Engineer: How does a small helical protein cover an oily surface bordered by histidines and positive charges? That is the problem at this site on a bacterial DNA-binding transcriptional regulator of the PadR family.

The target sequence is: MRINEFFSSFIKIHILHHCEKEEIYGVWMMEELKEHGYKISPGSLYPMLKNLEEKGLIRSRVEQIGKVKRKFYRITSKGKKELFAAKAKLKELIGEILSK

The starting 67-residue minibinder is: SIEEIRRRTRKALDPILWAEFYAALKEDGITSKKEIARLEKEYKQAQNLLHWLIDVILEEMAEEANQ

Folding the sequences together gives this model.
């Protein structure tokens, strides 16, 4: 649905931004988005992470943390290129706004 | 000031993205007022992510200017 694509565009850039800075995991990302005023459900976030990995934009590994296995994500070279392109478009737009 | 730049950027972008949000609702055929209100609430939260991203971008642009 078009509305789902609209919402996912905001969240995808945030996921890629944080995956470029460090390894992240799902619970951490949900809390990070909440800190910025967006409550995302696991039912929304985990399919997005799966889709990004299937597209080759992020990659995962599993690590044992105490009693649980946790999936960690890091950005790929392809993901870095996509993140850079998205940020470049925003920089161009902001520059245009400021030039007026 | 950085605060004025942030304010101008949000003022220019927020109505454009609201228009895009309503265009997406129309394209999907979403007409229920209850569903629209729910999606509007979620979008208001998503605007916080956009505003945060603007801050990240402005910081990156400032760092680039100091090169």
């Amino acid at each position: 649905m078009r509305i789902n694509e609209f919402f996912s565009s905001f969240i995808k850039i945030h996921i890629l931004h944080h995956c470029e800075k460090e390894e992240i995991y799902g619970v951490w990302m949900m809390e990070e988005l909440k800190e910025h005023g967006y409550k995302i459900s696991p039912g929304s976030l985990y399919p997005m992470l799966k889709n990004l990995e299937e597209k080759g934009l992020i990659r995962s590994r599993v690590e044992q943390i105490g009693k649980v296995k946790r999936k960690f994500y890091r950005i790929t070279s392809k993901g870095k290129k996509e993140l850079f392109a998205a940020k470049a478009k925003l920089k161009e737009l902001i520059g245009e706004i400021l030039s007026k | 000031s950085i605060e004025e730049i942030r304010r101008r950027t949000r003022k220019a972008l927020d109505p454009i993205l609201w228009a895009e949000f309503y265009a997406a609702l129309k394209e999907d055929g979403i007409t229920s007022k209850k569903e629209i209100a729910r999606l509007e609430k979620e979008y208001k939260q998503a605007q916080n992510l956009l505003h945060w991203l603007i801050d990240v971008i402005l910081e990156e642009m400032a760092e680039e200017a100091n090169q």

Analyst: It lays two helices across target Phe6, Phe7, Phe10 and their neighbours. All structures and outcomes here are computational predictions, not measurements. Substitutions are always in the binder, and the contact partners I name belong to the target. Each variant is built on and compared with the working design, the best so far.

Engineer: Are aspartate 28 to tryptophan and alanine 46 to tyrosine favourable?

Analyst: Binder Asp28 hydrogen-bonds to the backbone of Arg2 and Ile3, while Ala46 sits against Phe7 and Tyr38. The pair is predicted to be unfavourable and is dropped. Tyr46 adds a hydrogen bond to Tyr38, but Trp28 loses the backbone bonds. That loss, or crowding at 46, may be responsible.

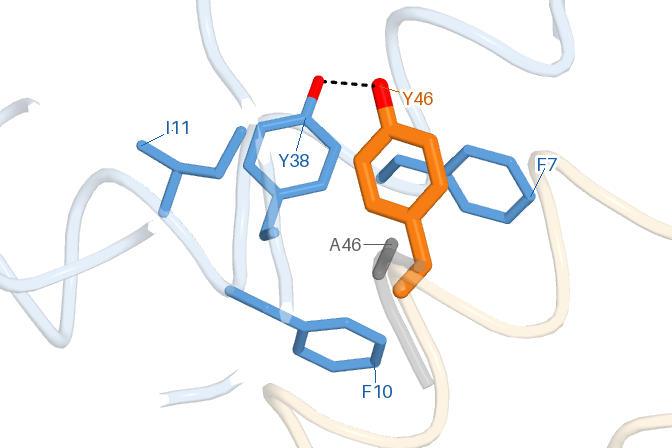
Alanine 46 to tyrosine beside target Phe7, Phe10 and Tyr38, with the old side chain gray, the new one orange and target residues blue. Here and below, any dashes link polar atoms that lie close in one sampled model; the text follows the consensus of the predictions, so the two can differ.

Engineer: What should I expect from leucine 13 to phenylalanine, leucine 53 to arginine and isoleucine 54 to phenylalanine?

Analyst: Binder Leu13 touches Leu93 and Ile97, Leu53 touches Ile13 and Leu90, and Ile54 has no steady partner. I expect no real effect, so the working design stands. Arg53 shifts to His17, near the like-charged Lys87, while Phe13 adds Ile94, which Phe54 grazes. Gains and costs may cancel.

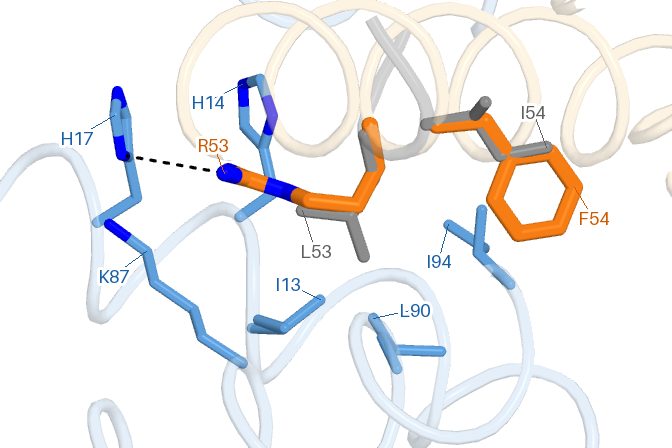
Leucine 53 to arginine and isoleucine 54 to phenylalanine near target His17, Lys87 and Ile94.

Engineer: Do leucine 49 to histidine and tryptophan 52 to glutamine gain or lose affinity?

Analyst: Binder Leu49 contacts His14, Leu33 and Tyr38, and Trp52 lies among His14, His17, His18 and His36. The variant loses a great deal of predicted affinity and is discarded. It cannot be placed reliably, so lost hydrophobic packing is only a plausible explanation.

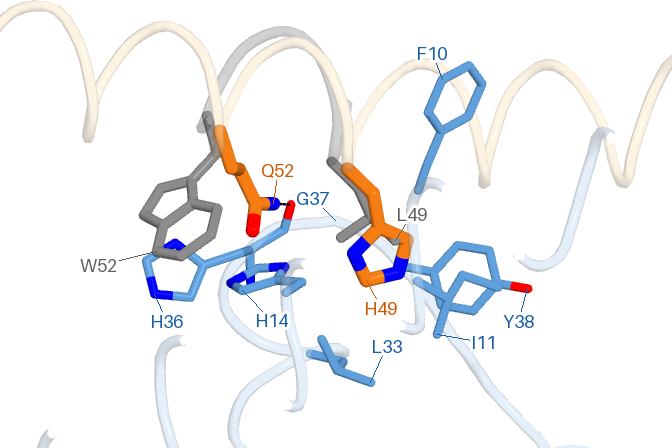
Leucine 49 to histidine and tryptophan 52 to glutamine near target His14, Leu33 and His36.

Engineer: How would you label alanine 12 to threonine, glutamate 27 to glycine and glutamine 45 to leucine?

Analyst: Binder Ala12 touches Ile97, Glu27 forms a salt bridge with Arg2, and Gln45 bonds to the Lys39 backbone. The prediction is neutral, and nothing carries forward. Thr12 keeps Ile97, but both polar links disappear, suggesting that they are dispensable.

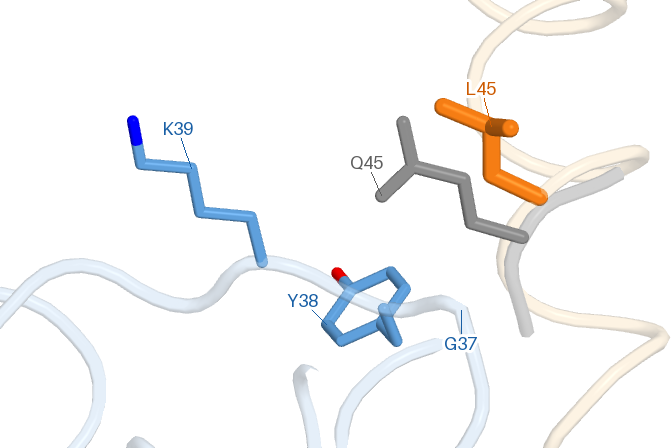
Glutamine 45 to leucine beside target Gly37, Tyr38 and Lys39.

Engineer: Summarise glutamate 27 to aspartate with leucine 49 to threonine.

Analyst: Binder Glu27 pairs with Arg2, and Leu49 reaches His14, Leu33 and Tyr38. Modelled binding is essentially unaltered, so neither is adopted. Asp27 keeps the salt bridge, and Thr49 settles against Ile11 and His14. A compact, uncharged residue apparently fits at 49.

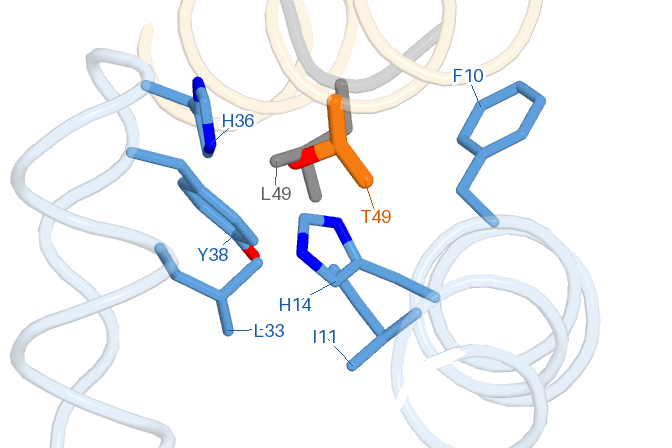
Leucine 49 to threonine among target Ile11, His14, Leu33 and Tyr38.

Engineer: How does affinity respond to leucine 49 to glutamate, tryptophan 52 to histidine and leucine 53 to valine?

Analyst: The original side chains together cover target Ile13, Leu33, Tyr38, Leu90 and the histidine cluster. Predicted affinity falls sharply, and the variant is set aside. No dependable bound arrangement emerges, though burying a charge while shrinking two hydrophobic side chains could be costly.

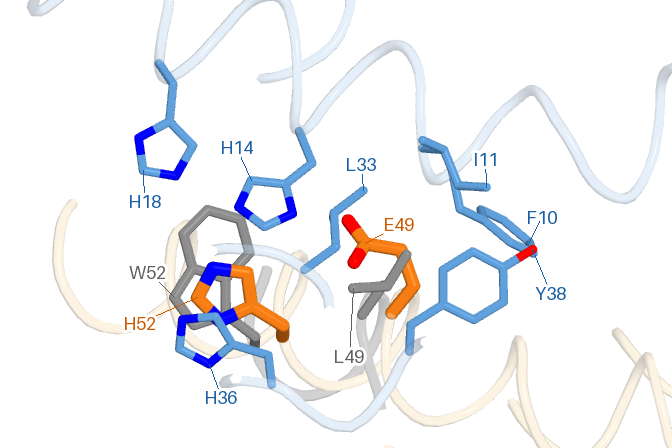
Leucine 49 to glutamate and tryptophan 52 to histidine near target His14, Leu33 and His36.

Engineer: Are arginine 8 to alanine, asparagine 48 to isoleucine and leucine 50 to arginine favourable?

Analyst: Binder Arg8 and Asn48 bond to the backbones of Ile97 and Gly37 respectively, and Leu50 touches Phe10. The set looks neutral in the predictions and is not kept. Both bonds go, but Ile48 lies along His36, Gly37 and Tyr38, perhaps compensating. Arg50 still meets Phe10.

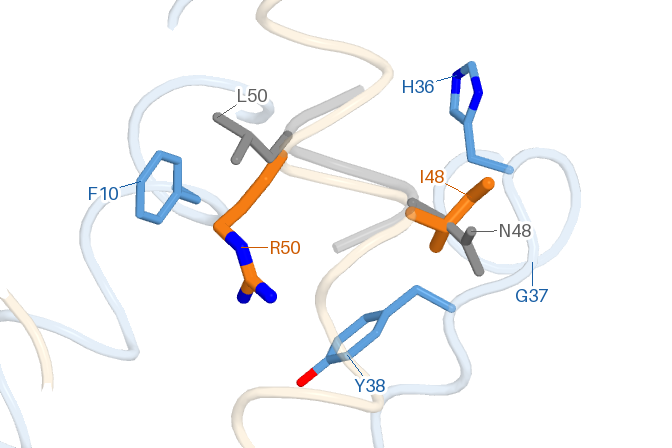
Asparagine 48 to isoleucine and leucine 50 to arginine near target Phe10, His36, Gly37 and Tyr38.

Engineer: What about threonine 9 to valine, aspartate 28 to glutamate and isoleucine 57 to threonine?

Analyst: Binder Thr9 touches Ile94, Asp28 holds the target's amino-terminal backbone, and Ile57 contacts Lys87, Leu90, Lys91 and Ile94. No appreciable effect is expected, so the working design stays. Val9 adds Ile97 and Thr57 loses Lys87. Glu28 still bonds to the Ile3 backbone, so either acid seems to serve.

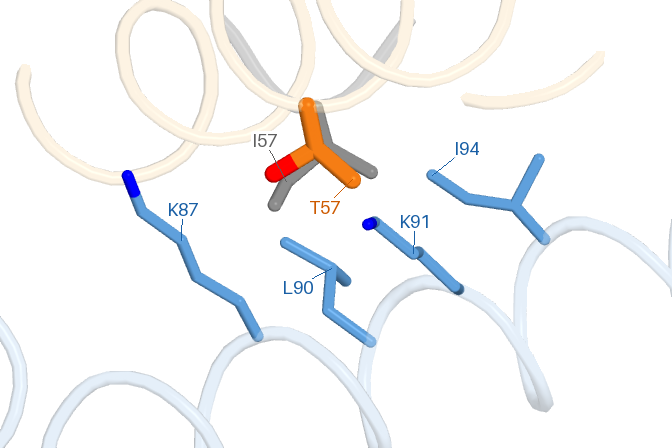
Isoleucine 57 to threonine beside target Lys87, Leu90, Lys91 and Ile94.

Engineer: Do isoleucine 5 to valine and glutamate 60 to tryptophan gain or lose affinity?

Analyst: Binder Ile5 touches Leu98, and Glu60 forms salt bridges with Lys87 and Lys91. Predicted affinity is conserved, and neither is retained. Val5 keeps Leu98, while Trp60 spreads over Phe84, Lys87, Ala88 and Lys91, possibly making up in packing what it loses in charge pairing.

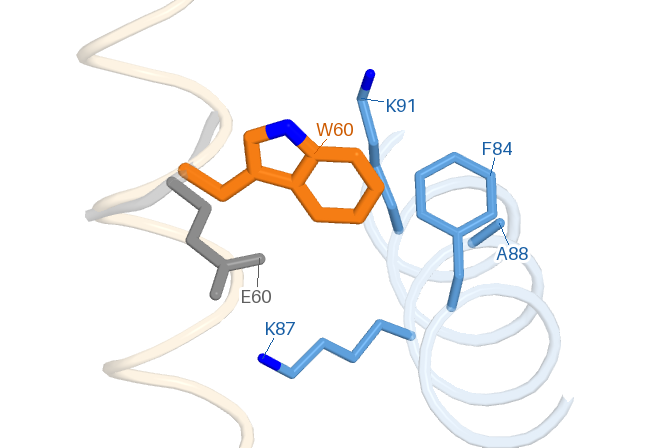
Glutamate 60 to tryptophan beside target Phe84, Lys87, Ala88 and Lys91.

Engineer: Choose a label for arginine 8 to lysine, alanine 12 to valine and isoleucine 57 to valine.

Analyst: Binder Arg8 and Ala12 both engage Ile97, and Ile57 lies along the target helix from Lys87 to Ile94. The set is predicted to be beneficial and becomes the working design. Val12 keeps Ile97, which binder Thr9 now also reaches, while Lys8 loses the backbone bond and Val57 loses Ile94. A snugger fit around Ile97 is possible, but no substitution can take sole credit.

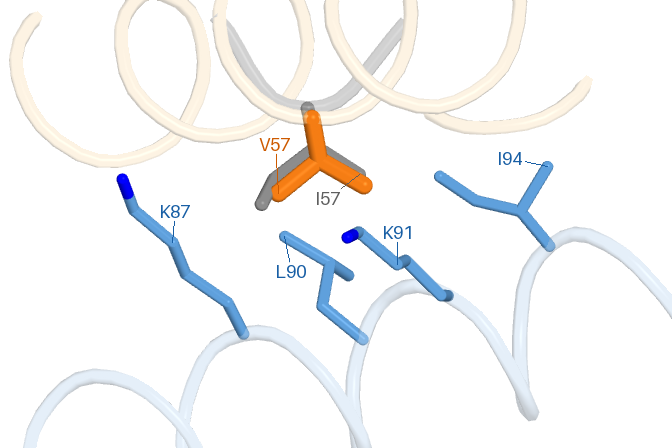
Isoleucine 57 to valine beside target Lys87, Leu90, Lys91 and Ile94.

Engineer: What follows from glutamate 27 to lysine, glutamine 45 to threonine and alanine 46 to glycine?

Analyst: Binder Glu27 pairs with Arg2, Gln45 engages Tyr38 and Lys39, and Ala46 meets Phe7, Phe10 and Tyr38. Computed binding is reduced, so these are dropped. Lys27 finds no steady partner, and the other two only brush the target. Since the polar links at 27 and 45 seem dispensable, I suspect the reversed charge or glycine's poor packing and helix formation.

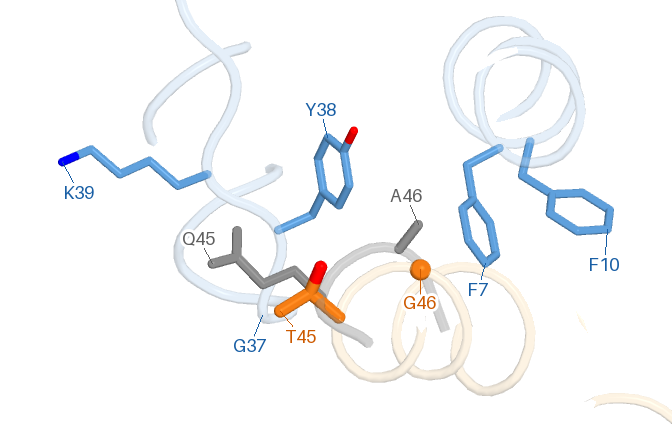
Alanine 46 to glycine and glutamine 45 to threonine near target Phe7, Phe10, Tyr38 and Lys39.

Engineer: How does affinity respond to glutamine 45 to phenylalanine and asparagine 48 to glutamate?

Analyst: Both binder amides bond to the backbone of a target loop, at Lys39 and Gly37 respectively. Predicted affinity falls, and the working design stands. Phe45 rests on Gly37 and Tyr38, while Glu48 hardly reaches His36. Other variants tolerate losing either bond, so losing both may be the trouble.

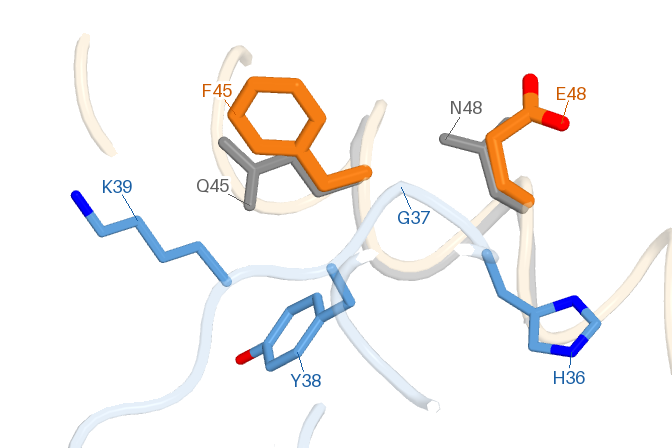
Glutamine 45 to phenylalanine and asparagine 48 to glutamate along target His36 to Lys39.

Engineer: Are isoleucine 5 to alanine and leucine 53 to phenylalanine favourable?

Analyst: Binder Ile5 touches Leu98, and Leu53 contacts Ile13 and Leu90. The prediction is favourable, and both join the working design. Ala5 keeps Leu98, while Phe53 keeps its partners and adds Lys87. The ring probably fills the space between target helices better, although its contribution is not isolated.

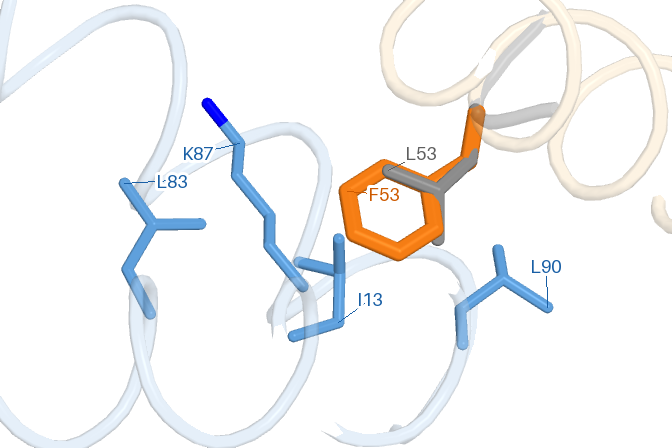
Leucine 53 to phenylalanine among target Ile13, Leu83, Lys87 and Leu90.

Engineer: What should I expect from leucine 49 to tyrosine and leucine 58 to glutamate?

Analyst: Binder Leu49 now nestles among Phe10, Ile11, Leu33 and Tyr38, and Leu58 touches Ile94. The pair is expected to diminish binding greatly and is discarded. Tyr49 keeps Leu33 and meets His14 and the His36 backbone, but leaves the other partners. It may be too bulky, and Glu58 puts a charge against oily Ile94.

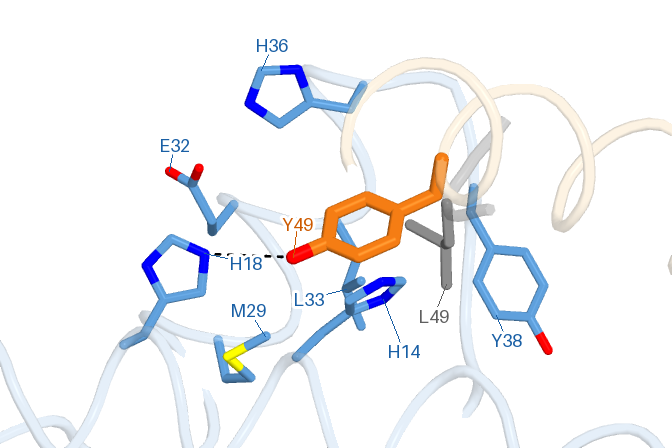
Leucine 49 to tyrosine near target His14, Leu33, His36 and Tyr38.

Engineer: Do leucine 17 to phenylalanine and tyrosine 43 to lysine gain or lose affinity?

Analyst: Binder Leu17 and Tyr43 both touch Phe6 and Phe10, and Tyr43 also meets Phe7. The variant gains predicted affinity and becomes the working design. Phe17 keeps both partners, while Lys43 only skims Phe7. An aromatic ring may reach this patch better from 17 than from 43, but the contacts do not settle it.

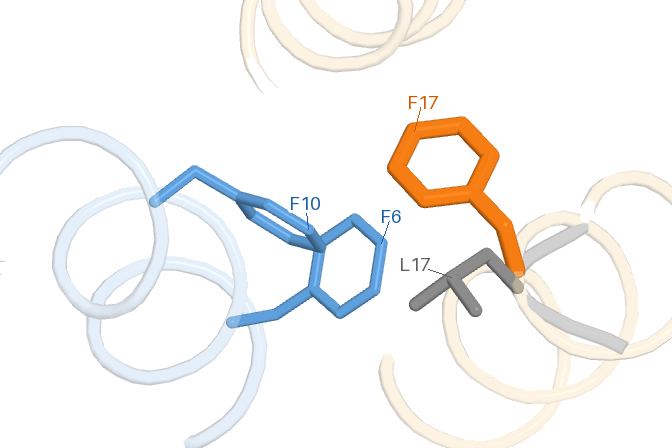
Leucine 17 to phenylalanine beside target Phe6 and Phe10.

Engineer: How would you label phenylalanine 53 to tyrosine with leucine 58 to valine?

Analyst: Binder Phe53 contacts Ile13, Ala86, Lys87 and Leu90, and Leu58 touches Ile94. The pair is computed to be neutral and is not adopted. Tyr53 bonds to the backbone of Ala86 and Lys87, while Val58 nearly loses Ile94. That thinner packing, or stripping water from the hydroxyl, may offset the new bonds.

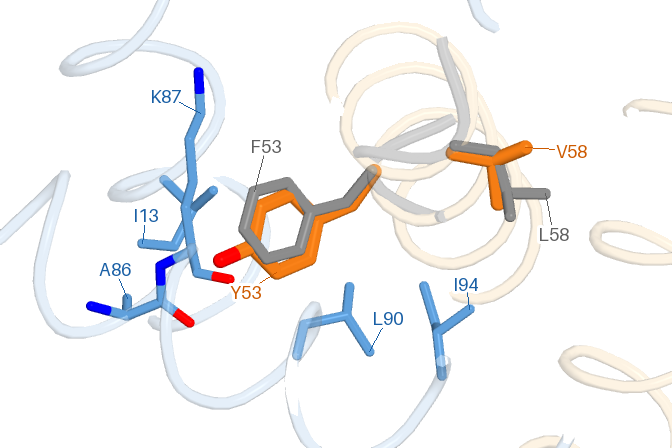
Phenylalanine 53 to tyrosine and leucine 58 to valine near target Ala86, Lys87, Leu90 and Ile94.

Engineer: Summarise alanine 5 to tyrosine with alanine 46 to valine.

Analyst: Binder Ala5 touches Leu98, and Ala46 now meets only Phe7. Predicted binding is about unaltered, so both alanines stay. Tyr5 finds no new partner, while Val46 adds Phe10 and Tyr38. There seems to be room for modest growth at 46, without an evident reward.

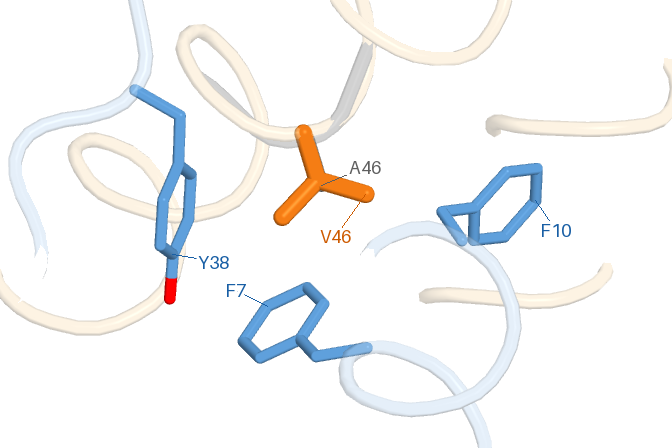
Alanine 46 to valine beside target Phe7, Phe10 and Tyr38.

Engineer: How does affinity respond to aspartate 28 to asparagine and leucine 50 to lysine?

Analyst: Binder Asp28 bonds to the backbone of Arg2 and Ile3, and Leu50 touches Phe10. Predicted affinity falls steeply, and neither is kept. Asn28 bonds to the Met1 backbone instead, and binder Ala24 loses Arg2 and Ile3. Lys50 still meets Phe10. An acid suits the exposed backbone amides at a helix start, so its removal may matter. Lysine could contribute too, although an earlier variant tolerates arginine there.

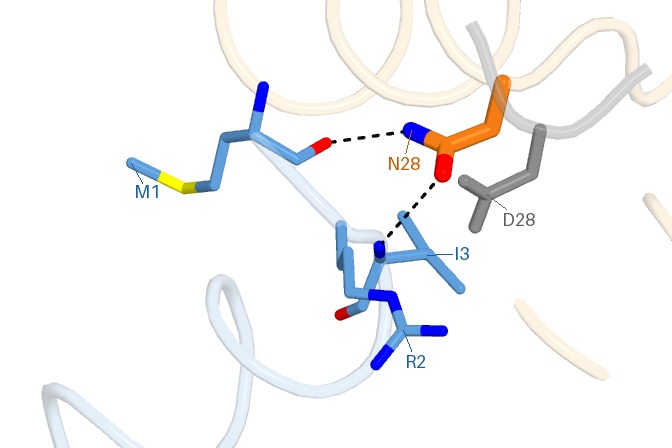
Aspartate 28 to asparagine beside target Met1, Arg2 and Ile3.

Engineer: Are asparagine 48 to leucine and phenylalanine 53 to methionine favourable?

Analyst: Binder Asn48 bonds to the Gly37 backbone, and Phe53 spans Ile13, Ala86, Lys87 and Leu90. The prediction is unfavourable, so the working design stands. Leu48 touches Gly37 without bonding, and Met53 keeps only Ile13. Since isoleucine appears acceptable at 48, the missing ring is the likelier cause.

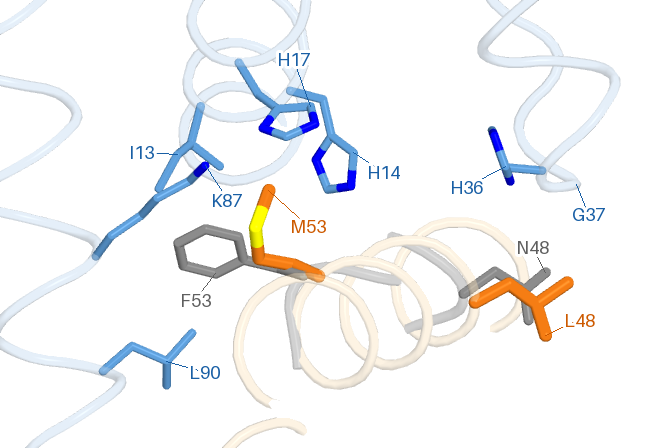
Phenylalanine 53 to methionine and asparagine 48 to leucine near target Ile13, Gly37, Lys87 and Leu90.

Engineer: Which design ranks best overall?

Analyst: It is the one carrying Ala5, Lys8, Val12, Phe17, Lys43, Phe53 and Val57, which is predicted to bind far better than the start.

Its sequence is: SIEEARRKTRKVLDPIFWAEFYAALKEDGITSKKEIARLEKEKKQAQNLLHWFIDVVLEEMAEEANQ

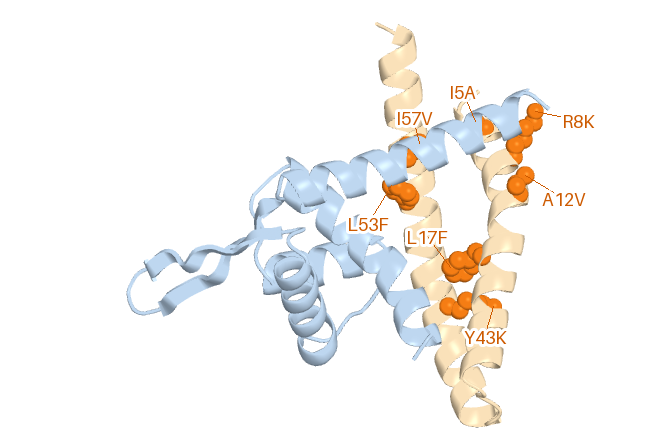
The final complex, with the target pale blue, the binder pale orange and side chains that differ from the start as orange spheres.

Engineer: What does this target want from a binder?

Analyst: The predictions favour a hydrophobic core with well-placed rings. Binder Phe17 and Phe21 cover the target's phenylalanine patch, Trp52 meets its histidines, and phenylalanine or tyrosine at 53 spans target Ile13 and Leu90. Between these, they favour alanine or valine at 46 and a modest, uncharged residue such as leucine at 49, with valines at 12 and 57 against the target's last helix.

At the edges, they favour an acid at binder position 28 and at least one hydrogen bond from 45 or 48 to the target loop's backbone. The salt bridges from 27 and 60 look negotiable. They weigh against glycine or tyrosine at 46, rings or an acid at 49, smaller polar residues at 52 and an acid at 58. Because the substitutions come in groups, each of these preferences remains an inference.